# Tuning an antibody against a transposase helix-turn-helix domain

The target is a bacterial transposase IS30-like HTH domain-containing protein: MATYPSLVKKRMRTFYRSLNERDRRHYAAIEALKLGHGGIGYISQVLGCDQKTISREITELESDIEPSDPLRKKEEAVNA

The starting antibody Fv is: VH: EVQLQQSGPELVKPGASVKMSCKASGYTFTRGFMHWVKQKPGQGLEWIGYIIPFTDTVKYNEKFKGKATLTSDKSSSTAYMELSSLTSEDSAVYYCARGFVLSYWGQGTLVTVSA VL: DIVMTQSPATLSVTPGDRVSLSCRASQSIDKNLHWYRQKSHESPRLLIKYATSLQSGIPSRFSGSGSGSDFTLSINSVEPEDVGVYYCQNGGPLPYTFGSGTKLEIK

Here is the predicted structure of the unmutated complex.
């Protein structure tokens, strides 16, 4: 897996921080999926977000599940 | 319900370009992937690539690099594919399909390349 | 690219028959195998995702099995509306690839 240059990581963090919470999770999941093996760990490190949150969002994307009520979704996805 | 409405059929000459559209409704357009698939008359399916509208990230099947260009417009919830330098080999139905797994398909756009 | 080999090429059956369609990947794709049906003059429709998971809205007479490189789509009682071409798809390593299809006909 290739590592990103510092400029790219800075741009990713800037974009990530501009997003609301739902879009942050989606962005992190998309970026992790693009990297394949090891992507969850790397994106967690780059963006400073929780690996379980990324993993859960990826599972929803791979199943073509639309996010529901954020409170209910977070509660039900505890094992994602 | 998820719906993908594709633009109408195209009759074009060799060497020209064509740009077709896929308008999405019934889901959050910026969530997930939009794929494009080619089917020549009486033949099977070929994956062209996908676009991720949220980031405008594109991944191409190498066979279609230089042939196909994928874009999207978030404000109209529409994905586009442009085919360049058309030849008779490009005559086919082209589908858009939404999802990580190709869960929902448009009705297809017929492209006929004829001298 | 992963080659997806489907057999038989054509399958002629009587309504009510139990049928099985075979799909082999040229290398392991784990459970990243998806099945579609395309009726005449229609777009493909997803039937089974991840080898075994029935897509919402698909009748329960359809089922999938397999993992690795050998996969099967089963229809436990074929109905006339099941005529069409069935495709398997590698959804694991890119590029995604499809098999050449099995045409299901009613005698």
């Amino acid at each position: 897996m290739a590592t990103y240059p510092s400029l790219v990581k800075k741009r990713m963090r800037t974009f990530y921080r501009s997003l609301n919470e739902r879009d942050r999770r989606h962005y992190a999941a998309i970026e992790a999926l693009k990297l394949g093996h090891g992507g969850i760990g790397y994106i967690s490190q780059v963006l400073g977000c929780d690996q379980k949150t990324i993993s859960r969002e990826i599972t929803e994307l791979e199943s073509d599940i639309e996010p529901s009520d954020p409170l209910r979704k977070k509660e039900e996805a505890v094992n994602a | 319900e998820v719906q993908l409405q594709q633009s109408g059929p195209e009759l074009v000459k060799p060497g020209a370009s064509v740009k077709m559209s896929c308008k999405a409704s019934g889901y959050t357009f910026t969530r997930g992937f939009m794929h494009w698939v080619k089917q020549k008359p009486g033949q099977g399916l070929e994956w062209i690539g996908y676009i991720i509208p949220f980031t405008d990230t594109v991944k191409y099947n190498e066979k279609f690099k230089g042939k196909a260009t994928l874009t999207s417009d978030k404000s109209s919830s529409t994905a586009y594919m442009e085919l360049s330098s058309l030849t008779s080999e490009d005559s086919a139905v082209y589908y858009c399909a939404r999802g990580f797994v190709l869960s929902y398909w448009g009705q297809g756009t017929l492209v006929t390349v004829s001298a | 690219d992963i080659v997806m080999t489907q057999s038989p090429a054509t399958l002629s059956v009587t309504p009510g028959d139990r049928v099985s369609l075979s799909c082999r990947a040229s290398q392991s794709i784990d459970k990243n195998l998806h099945w579609y049906r395309q009726k005449s003059h229609e777009s493909p429709r997803l039937l089974i995702k991840y080898a075994t998971s029935l897509q919402s809205g698909i009748p329960s007479r359809f089922s999938g099995s397999g993992s690795g490189s050998d996969f099967t789509l089963s229809i436990n009682s074929v109905e006339p509306e099941d005529v069409g071409v069935y495709y398997c798809q590698n959804g694991g390593p890119l590029p995604y690839t499809f098999g050449s299809g099995t045409k299901l006909e009613i005698k």

Antibody residues carry H: for the heavy chain or L: for the light chain, and target residues have no prefix. Numbering runs sequentially along each chain. All structures and binding effects described here are calculated, not measured.

The site is largely helical. It offers nonpolar and aromatic side chains, including F15, L19, H26, Y27, I30 and L33, with the positive K34 alongside. An acidic stretch from E57 to E66 runs out of a helix into a loop. The starting antibody is the current lead until a mutant outranks it.

## The acidic stretch

H:R31Q + L:K49Q is predicted to diminish binding sharply. In CDR-H1, H:R31 forms salt bridges with E57 and E60, hydrogen bonds to the I65 backbone, and lies against H26, L61 and P67. The framework residue L:K49 bonds to the S63 backbone. Glutamine can hydrogen bond but has no charge, so weaker attraction to this acidic surface is a likely cause. The mutant cannot be placed reliably on the target, leaving its contacts unknown.

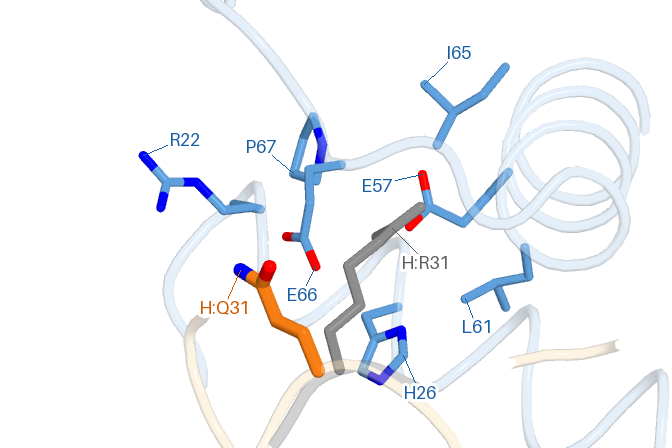
H:R31Q is overlaid on the lead's pose near H26, E57, L61 and I65, with the old side chain gray, the new one orange and target residues blue. In every panel, a dashed line is a polar contact in that particular model; only those that persist from model to model count as bonds in the text.

The calculation strongly disfavors H:R98N + L:Y50N. H:R98 in CDR-H3 pairs with the charge of E66, while L:Y50 in CDR-L2 rests against E62 and bonds to its backbone. Short, neutral asparagine probably fills neither role, although the new pose is uncertain and the two effects cannot be separated.

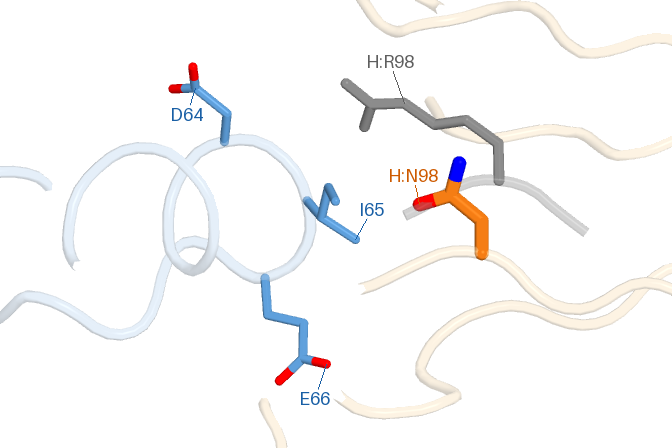
H:R98N is shown with D64, I65 and E66.

L:Y50S alone is inferior by the score. No dependable pose emerges, but serine keeps a hydroxyl while giving up the ring, which suggests that tyrosine's reach and broad surface matter at E62.

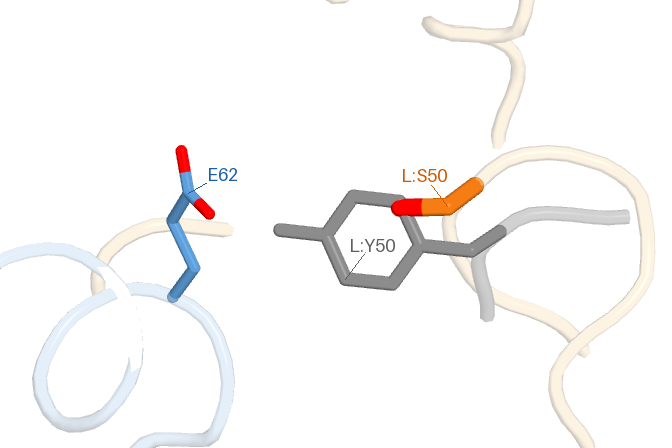
L:Y50S is shown beside E62.

## The helix face around I30

H:I52F + H:T55N is predicted to be severely damaging. In the current lead, these CDR-H2 residues sit against I30 and Y27, respectively. Phenylalanine may crowd a space that suits isoleucine, and asparagine lacks threonine's methyl group. Without a trustworthy model of the complex, both explanations are tentative.

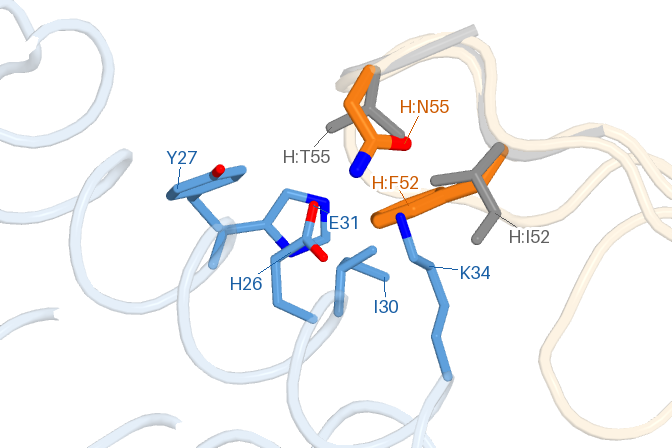
H:I52F + H:T55N is superimposed on the lead's pose near Y27, I30 and K34.

H:Y27F + H:I52T is disfavored by the calculation. H:Y27 in CDR-H1 only grazes E66, whereas H:I52 makes a nonpolar contact with I30. A smaller, more polar threonine could cover I30 less well, but the mutant's placement is unresolved and either mutation could contribute.

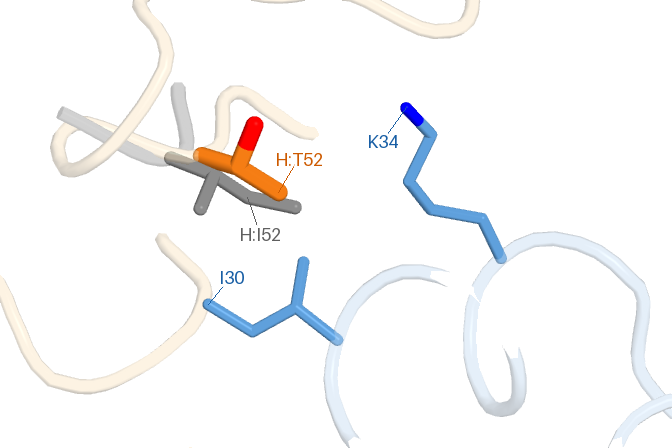
H:I52T appears with I30 and K34.

H:T28Y + H:F33W is predicted to diminish binding, so the starting design remains the current lead. Both mutations enlarge CDR-H1 side chains: H:T28 lies at the fringe of E66, and H:F33 covers I30 and L33. The extra bulk may fit poorly, though there is no reliable pose to confirm a clash.

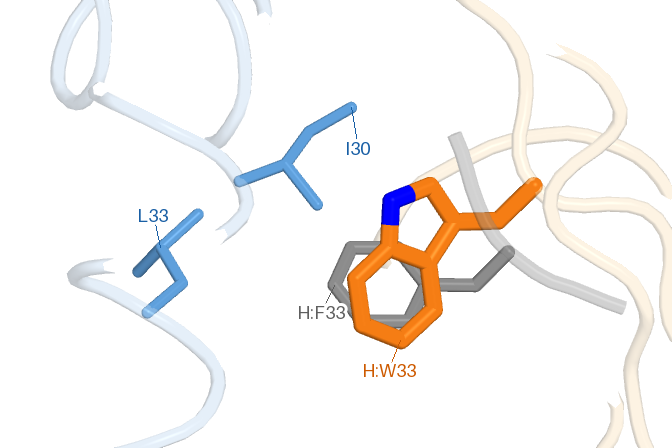
H:F33W is shown with I30 and L33.

## Around K34 and L61

H:T57S + H:F100L is predicted to boost binding and becomes the current lead. In CDR-H2, serine keeps threonine's hydrogen bond to K34 but loses its packing there. In CDR-H3, leucine retains contact with L33 and E62 and adds L61, while a backbone hydrogen bond to D64 disappears. Leucine may nestle better between the target's leucines, but neither mutation can be credited alone.

Other contacts shift too. H:T28 gains a hydrogen bond to E66, H:Y104 meets D64, and L:K49 switches from the S63 backbone to that of E62. The hydrogen bonds from H:T30 to H26 and from L:Y50 to E62 are lost.

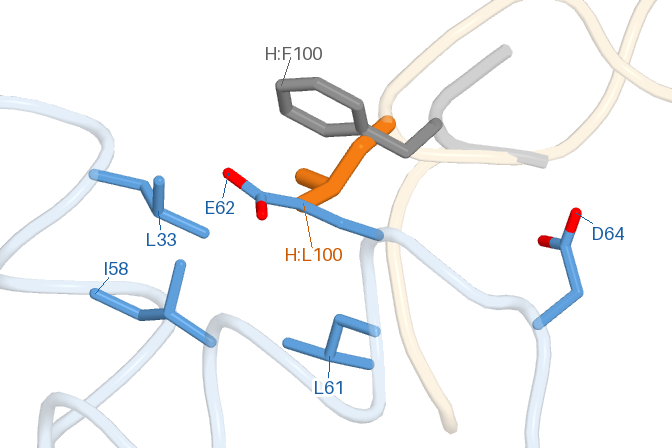
H:F100L is shown among L33, L61, E62 and D64.

Against this new lead, H:G32K + L:Y50L is far inferior by the score. H:G32 in CDR-H1 uses its backbone to bond with H26. Lysine instead contacts L61 and bonds to the backbones of L61 and S63, while leucine at L:50 loses hold of E62. H:T30 regains H26, but H:R31 loses L61, H:F54 loses F15 and L:K49 loses E62. The new hydrogen bonds apparently fail to repay this wider disruption.

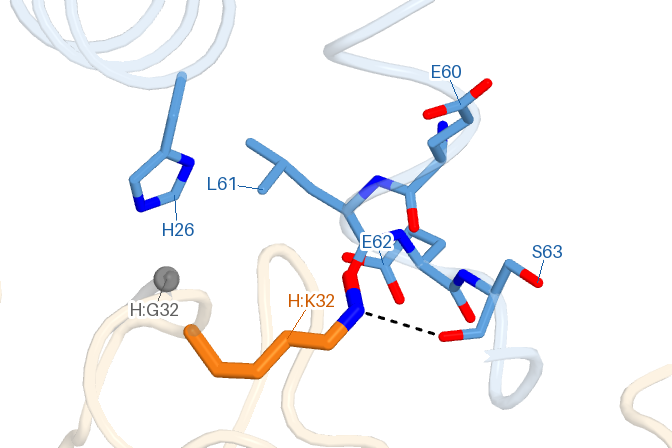
H:G32K appears with H26, L61 and S63.

## The patch around F15 and Y27

H:F54I is predicted to be damaging. In the current lead, this CDR-H2 ring spans F15, L19, D23, H26, Y27 and I30, and isoleucine no longer reaches L19 or I30. H:T30 recovers its bond to H26, but the contacts of H:F33 with L33, H:Y104 with D64 and L:K49 with E62 drop away. Both side chains are hydrophobic, so the ring's size and flat shape seem to matter.

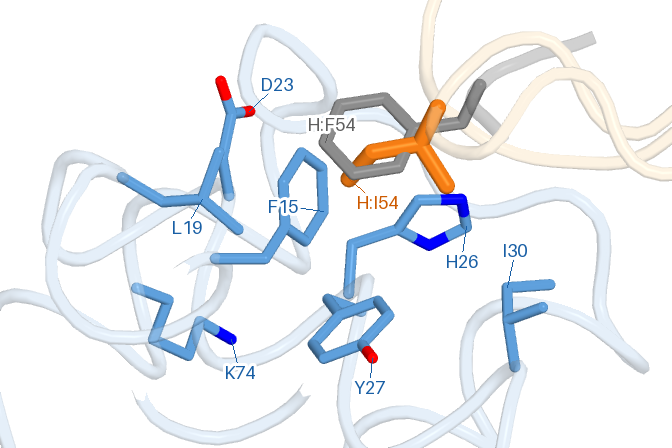
H:F54I is shown with F15, L19, D23, H26, Y27 and I30.

The calculation heavily disfavors H:Y27E + H:F54V. Valine offers much less surface to the patch that phenylalanine covers, and glutamate brings a negative charge to a position that skims E66. Lost packing and repulsion are both plausible, but the binding geometry is uncertain.

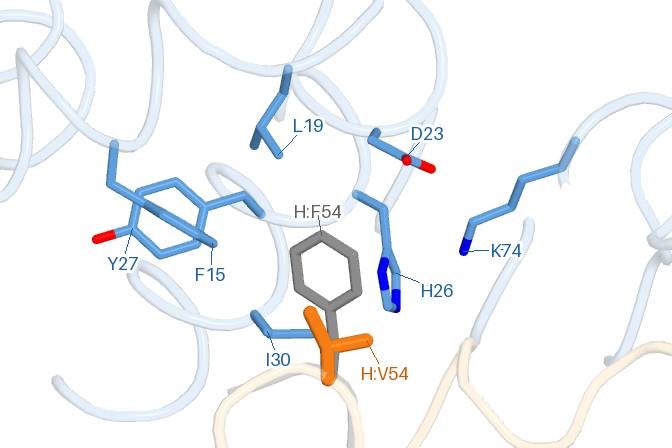
H:F54V is laid onto the lead's pose beside F15, L19, H26 and Y27.

A large drop in binding is predicted for H:Y50D + H:F54N. H:Y50 in CDR-H2 makes only glancing contact with K34. Aspartate could in principle attract that lysine, but no settled pose supports such a pairing. Small, polar asparagine is probably a poor substitute for the ring against F15 and L19.

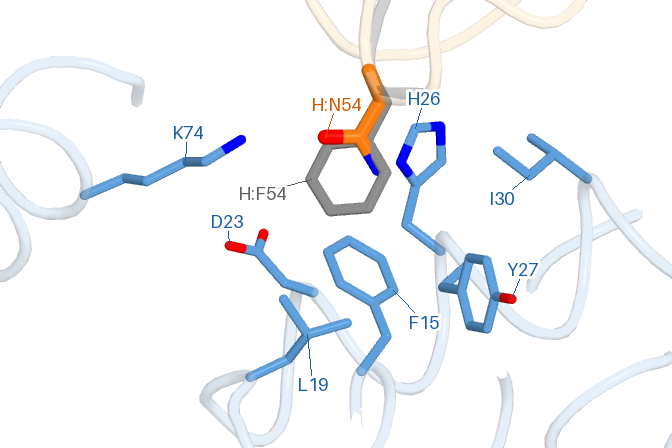
H:F54N is overlaid on the lead's pose near F15, L19, H26 and Y27.

## L33, K34 and their surroundings

H:L100Q is predicted to be highly damaging. Glutamine still touches L33 and E62 but gives up leucine's contact with L61, while H:T30 regains its bond to H26. Because this mutation stands alone, the effect traces to H:100. The likely cost is placing a polar amide against nonpolar side chains that cannot hydrogen bond with it.

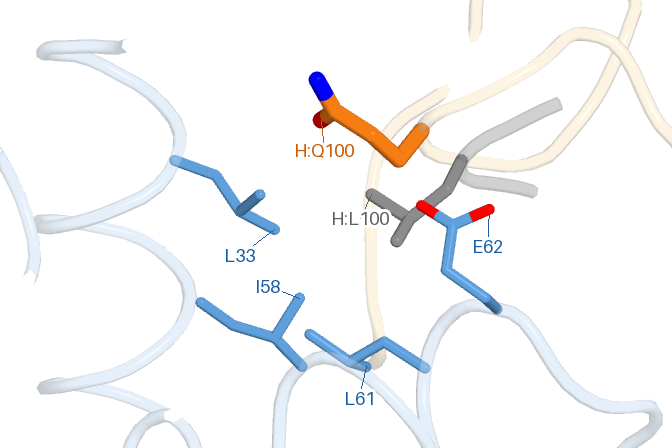
H:L100Q is shown with L33, I58, L61 and E62.

H:S57D is favored by the calculation and is carried forward. Serine's hydrogen bond to K34 becomes a salt bridge. The aspartate also lies near the negative E31, but attraction to the lysine appears to outweigh that repulsion.

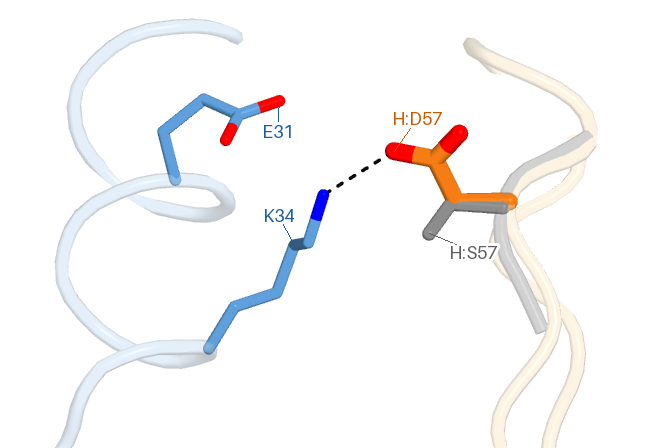
H:S57D appears with E31 and K34.

## The CDR3 loops

H:V101A + L:L94Q is predicted to be advantageous, and both mutations join the current lead. Neither position, in CDR-H3 and CDR-L3 respectively, touches the target consistently before or after. H:F33 picks up packing against I30, a contact also seen in the starting design. An indirect effect on loop shape is possible, but the contacts do not establish why this pair helps.

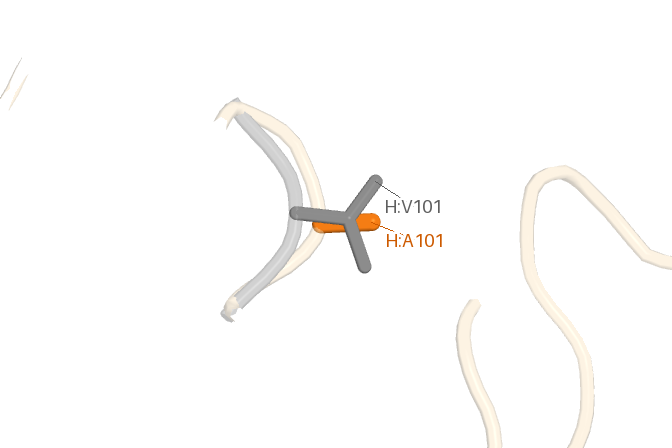
H:V101A is shown with no target residue near enough to draw.

## The F15 patch and E62

H:F54L + L:Y50V is strongly disfavored by the calculation. Leucine at H:54 keeps H26 and Y27 but loses F15, L19 and D23, and valine at L:50 does not maintain tyrosine's contact with E62. New packing of H:R31 against H26 and H:T55 against F15 seems too little to replace the two rings.

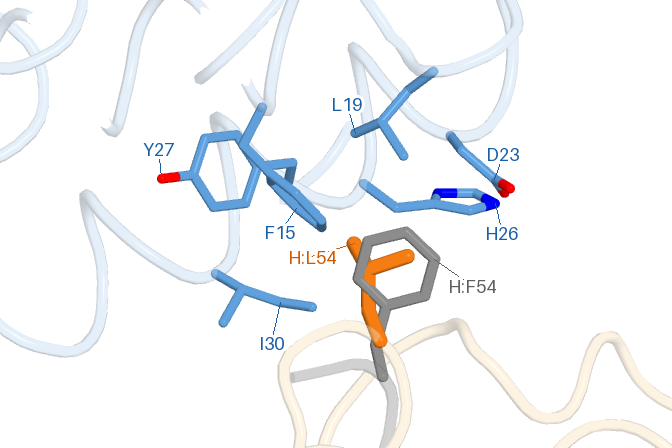
H:F54L is shown with F15, L19, D23, H26, Y27 and I30.

By the score, H:F54L + H:L100F is far inferior to the current lead. Leucine at H:54 holds D23, H26 and Y27 but misses F15 and L19. The restored phenylalanine at H:100 keeps L33, L61 and E62 and recovers the backbone bond to D64. Elsewhere, H:T28 meets R22, and H:R31 gains packing with H26 and a salt bridge to E66. However, H:F33 loses L33, H:I52 loses K34 and H:R98 loses its salt bridge, which in the current lead is to D64. Poorer coverage by H:54 fits the earlier mutants, though its share here is not isolated.

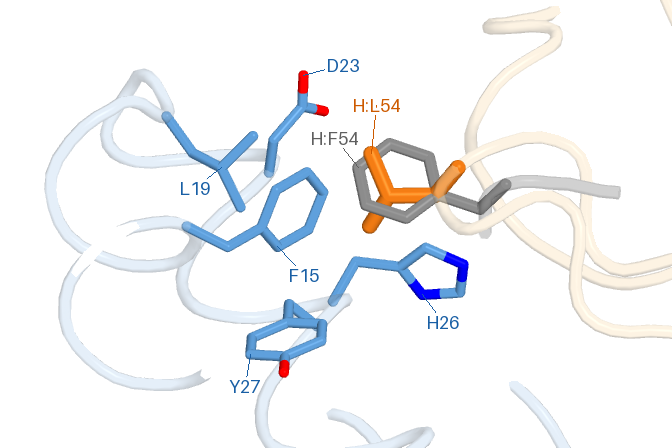
H:F54L appears beside F15, L19, D23, H26 and Y27.

## The whole interface

The best design carries H:T57D + H:F100L + H:V101A + L:L94Q. It is far superior to the start by the score, and its interface is modelled with confidence.

Its sequence is: VH: EVQLQQSGPELVKPGASVKMSCKASGYTFTRGFMHWVKQKPGQGLEWIGYIIPFTDDVKYNEKFKGKATLTSDKSSSTAYMELSSLTSEDSAVYYCARGLALSYWGQGTLVTVSA VL: DIVMTQSPATLSVTPGDRVSLSCRASQSIDKNLHWYRQKSHESPRLLIKYATSLQSGIPSRFSGSGSGSDFTLSINSVEPEDVGVYYCQNGGPQPYTFGSGTKLEIK

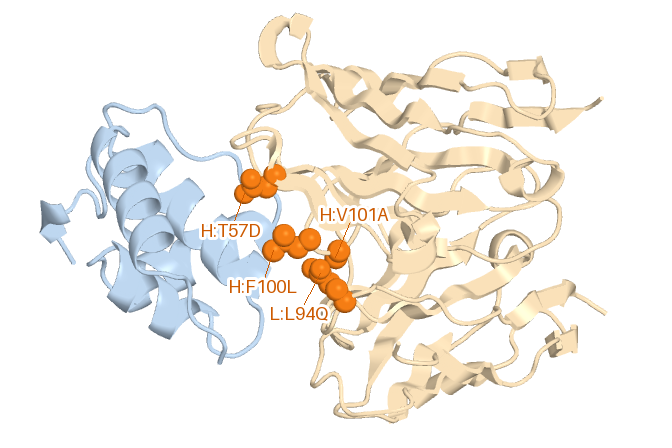
The final complex shows the target in pale blue, the antibody in pale orange and the side chains that differ from the start as orange spheres.

The predictions favor nonpolar coverage of the target's helices, with complementary charges around it. Keep phenylalanine at H:54 over F15, L19 and Y27, since every mutant that replaces it ranks lower. At H:100, they favor a hydrophobic side chain such as leucine against L33 and L61, and at L:50, tyrosine against E62. H:F33 and H:I52 cover I30 and appear worth retaining, though that evidence comes from paired mutations.

For charge, the calculation favors aspartate at H:57 opposite K34, and designs that keep H:R31, H:R98 and L:K49 facing the acidic stretch. It argues against polar substitutes in the nonpolar patches and, less directly, against neutralizing those basic residues or adding bulk at H:32 and H:33. Avoid trading established packing for extra hydrogen bonds, which do not by themselves ensure better predicted binding.